The target is an EthD domain-containing protein from Aureobasidium.

Target sequence: MVFIVSALYKKTENFKLDYYKDHHMPLAMERFKSFGLKSYKISELNSEVSQGYAVHTIMEWDSEEGMMKGFAEHGQEMRDDLDNFSDVEPVGLQPSTSLE

Starting nanobody, numbered sequentially along the chain: QVQLVESGGGLVQAGGSLRLSCAASGLTFSDYNTAWFRRAPGKEREFVAAISKSGGSTYYADSVKGRFTISRDHAKNTVSLQMNSLRPEDTAVYYCAATDSSFGFQLFFDSGYDYWGQGTRVTVSA

Predicted complex (target, then binder):
Amino acid sequence: MVFIVSALYKKTENFKLDYYKDHHMPLAMERFKSFGLKSYKISELNSEVSQGYAVHTIMEWDSEEGMMKGFAEHGQEMRDDLDNFSDVEPVGLQPSTSLE
Amino acid sequence: QVQLVESGGGLVQAGGSLRLSCAASGLTFSDYNTAWFRRAPGKEREFVAAISKSGGSTYYADSVKGRFTISRDHAKNTVSLQMNSLRPEDTAVYYCAATDSSFGFQLFFDSGYDYWGQGTRVTVSA
Repeated sequence: MVFIVSALYKKTENFKLDYYKDHHMPLAMERFKSFGLKSYKISELNSEVSQGYAVHTIMEWDSEEGMMKGFAEHGQEMRDDLDNFSDVEPVGLQPSTSLE
Repeated sequence: QVQLVESGGGLVQAGGSLRLSCAASGLTFSDYNTAWFRRAPGKEREFVAAISKSGGSTYYADSVKGRFTISRDHAKNTVSLQMNSLRPEDTAVYYCAATDSSFGFQLFFDSGYDYWGQGTRVTVSA
């Protein structure tokens, strides 16, 4: 069973994509793998046709419960790290079921 | 229209206990996800604990797990944070927050909350 979560970032002048790709998301994997984070994929979006969004990360989790427990333990660290790459917080999309 | 008011803060020695309370007017906690956040001197506000609007799920930051308990009293329309085995690093201003529009992982970030109290100060001396 797979629980899909998306994080979307609006275009901003100061988004540090290299830090996000090379440091932030690897840190997330390290912290969350024991809570069921299986994989992630980062995509750059054309913000002019993507409602102003420029970065999309799709994440696969074993379960919603695992994700929620992981964020309870490590969410603050991940929030603190956000200041190293983004002026904006992400919008989250959390489907209840994967339709692969 | 909506007000959240925290109470119960104070000075306590390490190892002691405090119980914080959040009273609401203009909202009913059973319709809202509610959380406690804290801000230590010189630091950003951080997640402490949350309770789902149904009351079926509670969540805790790793640093407080086993020591703090969030609970809700429907009759009094209050949310409480029982803080045991307090440590100097628990020193902070504690904020109650509520949302009916954020879900999932958004509940662990201060931006996920629409309504905030003014905070109550907790000081834990060594």

All structures and binding changes here come from a model's prediction for each variant, not from measurement.

## Variant 1: F109D

F109D, in the binder's CDR3, is predicted to weaken binding. Phe109 lies against the target's helical residues Phe71 and Arg79. Aspartate could in principle pair with the arginine, but the model cannot place this variant reliably, so lost ring packing is only a possible explanation.

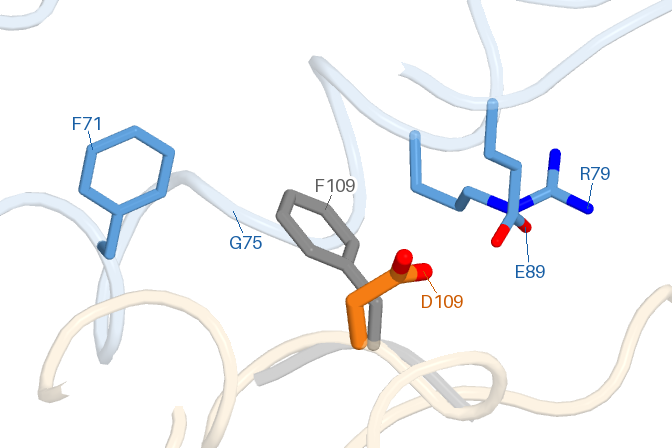
F109D laid onto the parent's pose near target Phe71 and Arg79, with the old side chain gray, the new one orange and target residues blue. Only one of the repeated predictions is pictured each time, with dashes for its possible hydrogen bonds; the description keeps to bonds found in a majority of the models.

## Variant 2: F105K

With F105K, also in CDR3, the modelled interface deteriorates sharply. Phe105 touches target Val5 and Gly92 on the strands and Phe71 on a helix. Lysine plausibly suits this nonpolar patch poorly, though no dependable pose emerges to show its contacts.

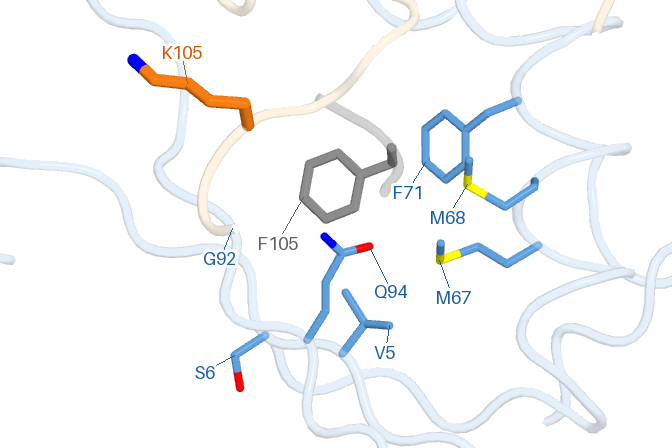
F105K overlaid on the parent's pose beside target Val5, Phe71 and Gly92.

## Variant 3: F105E and F109D

Together, F105E and F109D come out about level with the parent sequence, which is retained. Glu105 keeps only target Phe71, and Asp109 only Arg79. The binder shifts, forming hydrogen bonds from CDR2 to target Lys69 and Glu65 and easing several close approaches between acidic residues. These gains may offset the lost rings, so the result says little about acids in the original pose.

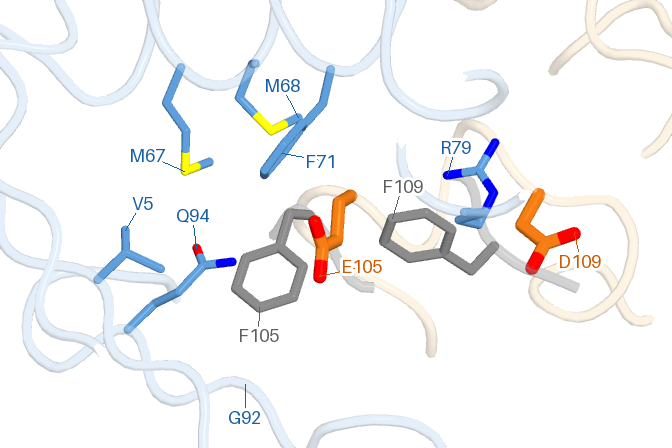
F105E and F109D with target Val5, Phe71 and Arg79.

## Variant 4: F103L

The CDR3 replacement F103L is predicted to strengthen binding. Either side chain only grazes target Gln94, so local contacts do not explain the gain. Elsewhere, the backbone of binder Thr58 gains a hydrogen bond to target Lys69 and two like-charge approaches disappear, although binder Phe105 loses target Val5. F103L enters the parent sequence.

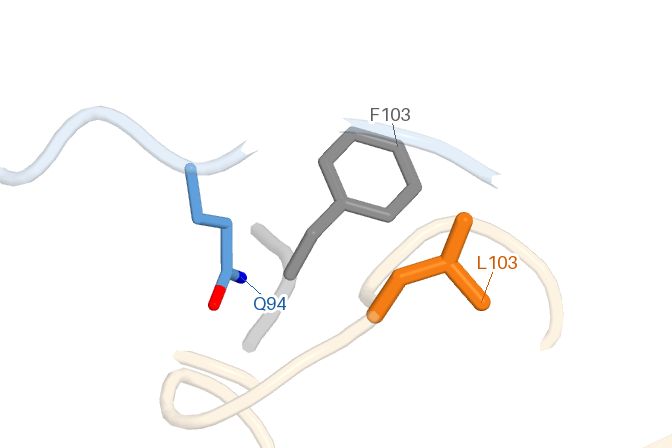
F103L beside target Gln94.

## Variant 5: F109W

The modelled interface improves with F109W. In the current parent, Phe109 rests on target Gly75 and Arg79. Tryptophan keeps Arg79, reaches the target's loop residues Glu89 and Pro90, and hydrogen-bonds to the Gly75 backbone. Its larger ring and NH donor probably both help. Binder Ser111 also gains a hydrogen bond to target Glu89. F109W is carried forward.

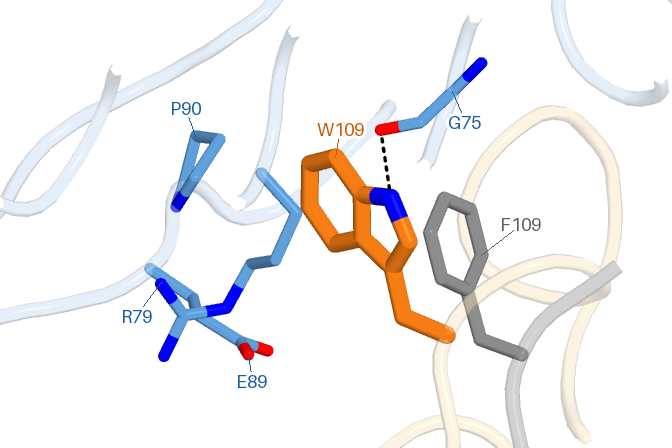
F109W among target Gly75, Arg79, Glu89 and Pro90.

## Variant 6: F108L and W109F

Combining F108L with W109F puts the design far behind in the prediction. Leu108 in CDR3 preserves the contacts with target Met68, Phe71 and Ala72, whereas Phe109 holds no consistent contact. That points toward the missing tryptophan, but a cost from the smaller leucine cannot be excluded.

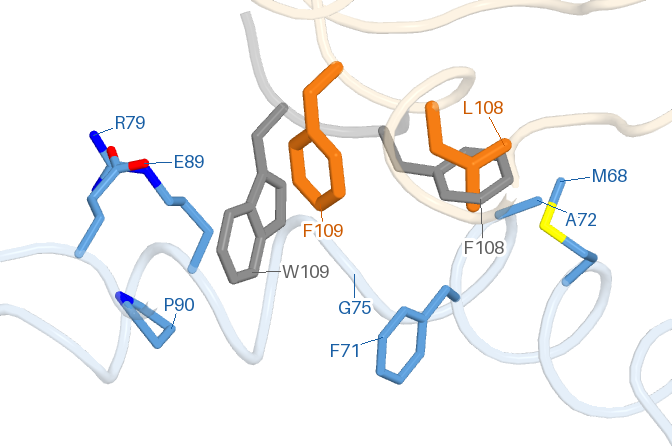
F108L and W109F with target Met68, Phe71, Ala72 and Arg79.

## Variant 7: F105L and W109F

F105L with W109F is much less likely to bind, by the model. Leu105 keeps target Phe71 but trades Val5, Pro90 and Gly92 for the helical Met67 and Met68. Phe109 retains only target Arg79. Both positions thus let go of the target loop around Pro90, and either may contribute.

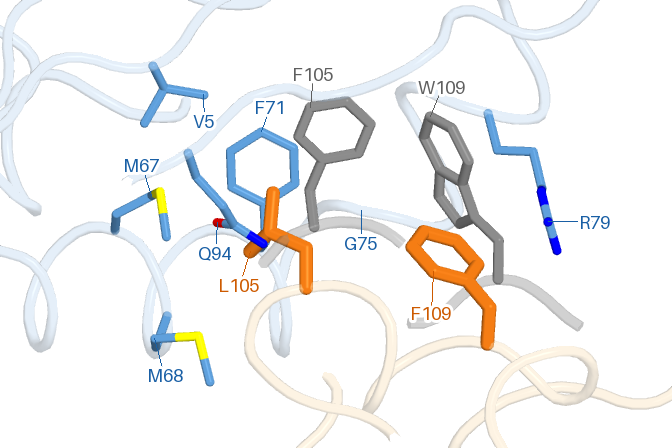
F105L and W109F near target Val5, Met67, Met68, Phe71 and Arg79.

## Variant 8: Q106S

Q106S, in CDR3, comes out behind in the prediction. Gln106 only brushes target Gly92, and serine has no stable partner. Glutamine's longer reach may matter, but so faint a contact hardly explains the result.

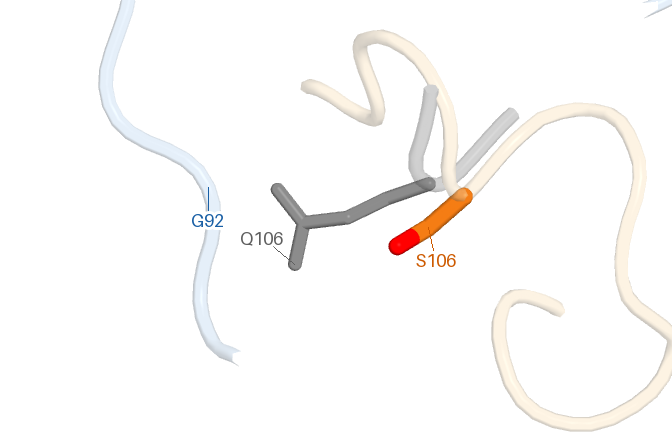
Q106S next to target Gly92.

## Variant 9: N33F and L103S

The pair N33F and L103S comes out ahead in the prediction. In CDR1, Asn33 has no lasting target contact, while Phe33 settles against target Met68, whose flexible, sulfur-containing side chain suits aromatic rings. Ser103, like leucine, just skims target Gln94. The backbone hydrogen bond from binder Thr58 to target Lys69, lost in variant 5, returns. The added packing is a plausible cause, but neither replacement is tested alone. Both join the parent sequence.

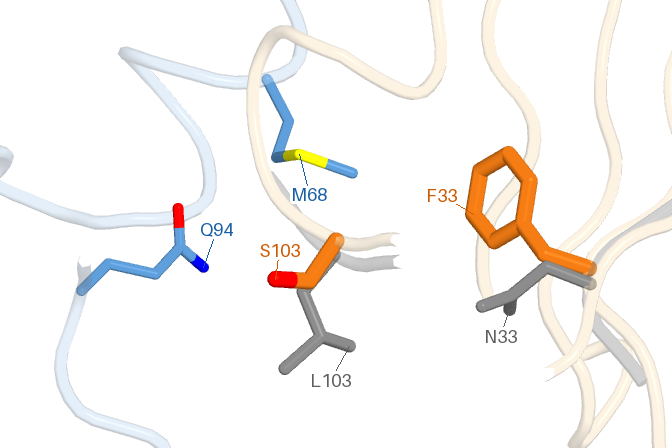
N33F and L103S with target Met68 and Gln94.

## Variant 10: W109F

On its own, W109F is predicted to weaken binding greatly. Phenylalanine contacts target Phe71, Gly75 and Arg79, but cannot donate the hydrogen bond to Gly75 and no longer reaches Glu89 or Pro90. Mirroring variant 5, this suggests that tryptophan contributes more here than aromatic character alone.

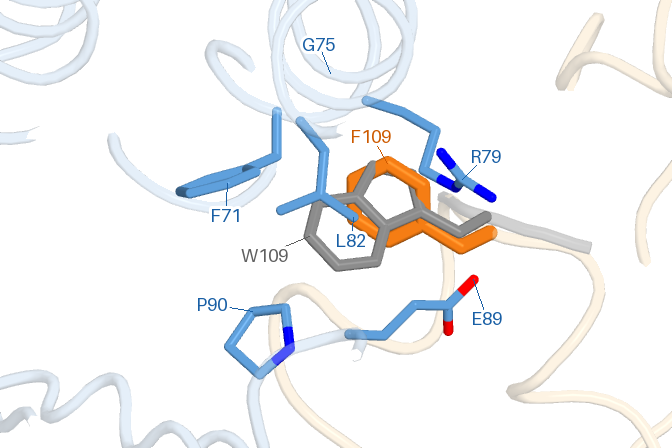
W109F among target Phe71, Gly75, Arg79, Glu89 and Pro90.

## Variant 11: G104Q and W109D

The modelled interface deteriorates markedly under G104Q and W109D. In CDR3, Gln104 turns glycine's glancing contacts with target Met67, Met68 and Gln94 into packing, and hydrogen-bonds to Gln94. Asp109 forms a salt bridge with target Arg79 but gives up Gly75, Glu89 and Pro90. The new polar bonds apparently cannot replace the indole, and losing glycine's flexibility may also carry a cost.

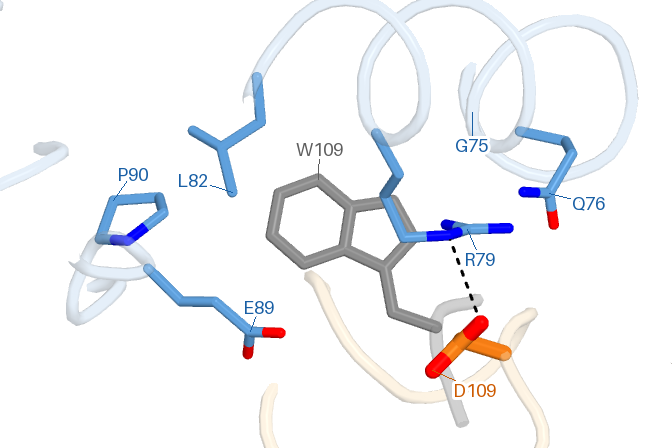
W109D near target Gly75, Arg79, Glu89 and Pro90.

## Variant 12: Q106A and W109F

Q106A plus W109F falls far behind the parent sequence in the prediction. Gln106 now hydrogen-bonds to the backbone of target Gly92, which alanine's side chain cannot do. Phe109 shows the same losses as in variant 10. Since W109F alone causes a large drop, the share due to Q106A is unclear.

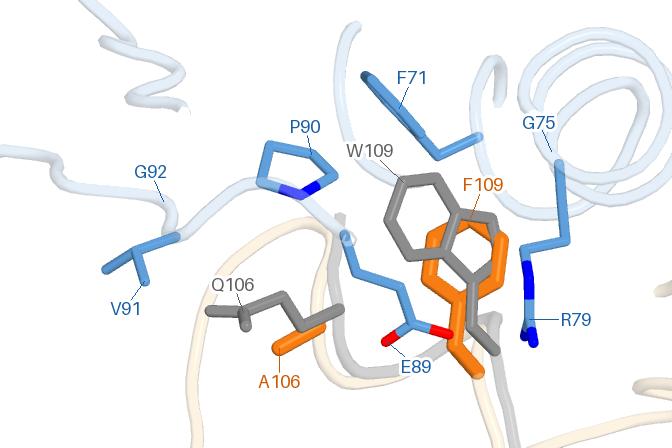
W109F and Q106A with target Gly75, Arg79, Pro90 and Gly92.

## Variant 13: F105S and S111T

By the model, F105S with S111T makes binding far less likely. In this parent, Phe105 spans target Val5, Ala7, Phe71, Pro90 and Gly92, of which the small, polar serine keeps only Phe71. Thr111 loses the hydrogen bond to target Glu89 despite retaining a hydroxyl. A new salt bridge from binder Asp110 to target Arg79 does not appear to compensate.

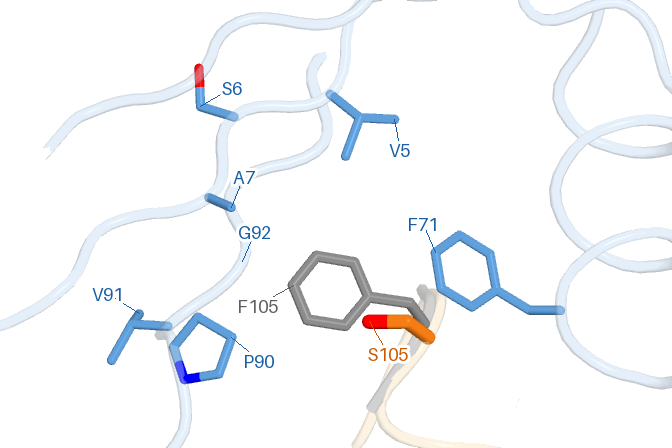
F105S beside target Val5, Ala7, Phe71, Pro90 and Gly92.

## Variant 14: F105I

Predicted binding weakens with F105I. Isoleucine is hydrophobic, yet it too retains only target Phe71, even as binder Gln106 gains a hydrogen bond to the backbone of target Pro90. This single replacement suggests that the patch favors the reach and flat shape of a ring over a shorter, branched side chain.

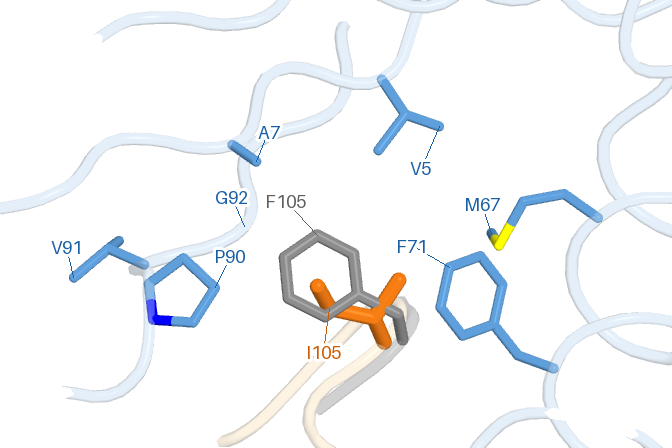
F105I with target Val5, Ala7, Phe71 and Pro90.

## Variant 15: G104A and F105N

G104A and F105N together bring a large deterioration in the modelled interface. Ala104 makes firmer contact with target Met67 than glycine does, but Asn105 holds only Phe71 of the ring's target partners. New contacts from binder Ser103 and Gln106 seem insufficient to repay that loss, although the effects of the two replacements cannot be separated.

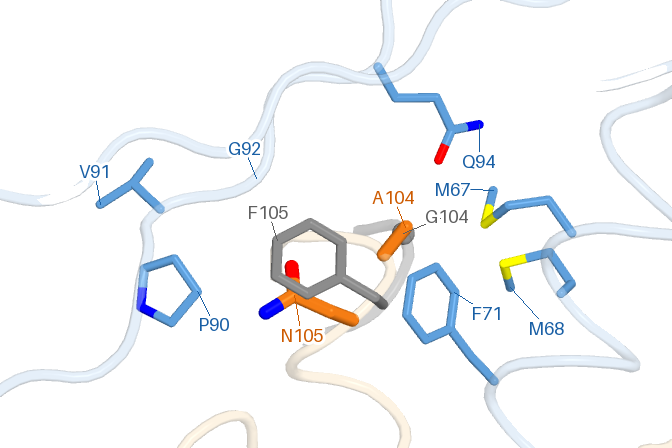
F105N and G104A near target Met67, Phe71, Pro90 and Gly92.

## Variant 16: Y59Q and F105V

With Y59Q and F105V, binding is expected to be much weaker. In the parent sequence, Tyr59 of CDR2 leans on target Met68 and Lys69, while Phe105 covers the nonpolar patch. The variant has no trustworthy pose. Removing two aromatic contacts is a reasonable explanation, but neither can be singled out.

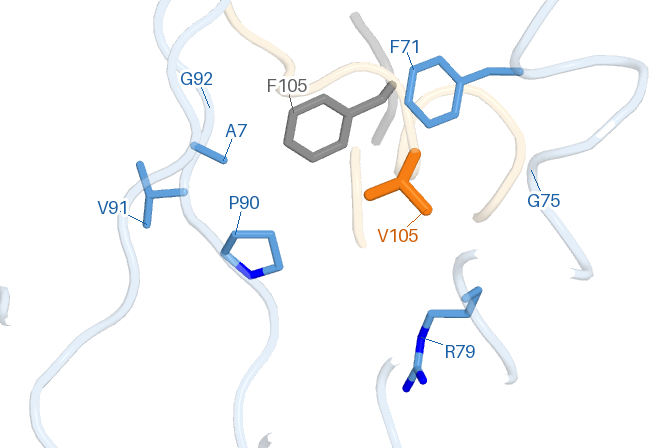
F105V superposed on the parent's pose near target Ala7, Phe71, Pro90 and Gly92.

## Final design and target preferences

The best design is variant 9, which differs from the start by N33F, F103S and F109W. It comes out far ahead of the start in the prediction, with a confidently modelled interface.

Final sequence: QVQLVESGGGLVQAGGSLRLSCAASGLTFSDYFTAWFRRAPGKEREFVAAISKSGGSTYYADSVKGRFTISRDHAKNTVSLQMNSLRPEDTAVYYCAATDSSSGFQLFWDSGYDYWGQGTRVTVSA

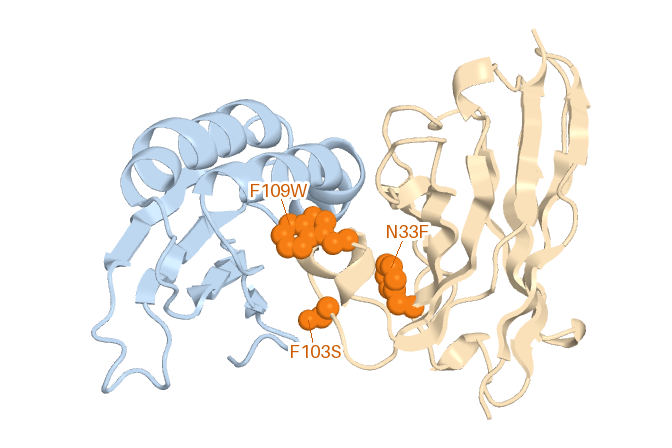
The whole final complex, with the target pale blue, the binder pale orange and side chains that differ from the start as orange spheres.

The predictions favor two aromatic anchors in the binder's CDR3. Position 109 does best with tryptophan, which hydrogen-bonds to target Gly75 and bridges from Arg79 to Glu89 and Pro90. Position 105 does best with phenylalanine, linking target Phe71 to the nonpolar strand surface.

Around these anchors, the favored design covers target Met68 with binder Phe33, Tyr59, Leu107 and Phe108, although their individual contributions are untested. Glutamine is preferred to serine at binder position 106, where it can reach the target backbone, and binder Ser111 supplies a hydrogen bond to target Glu89. Binder position 103 makes little contact and appears not to need a ring.

The predictions argue against smaller, polar or charged side chains at either anchor. The doubly acidic variant only breaks even, and does so in a shifted pose. Even hydrophobic substitutes fall short, and in these models an added salt bridge to target Arg79 does not rescue a design that has lost an anchor.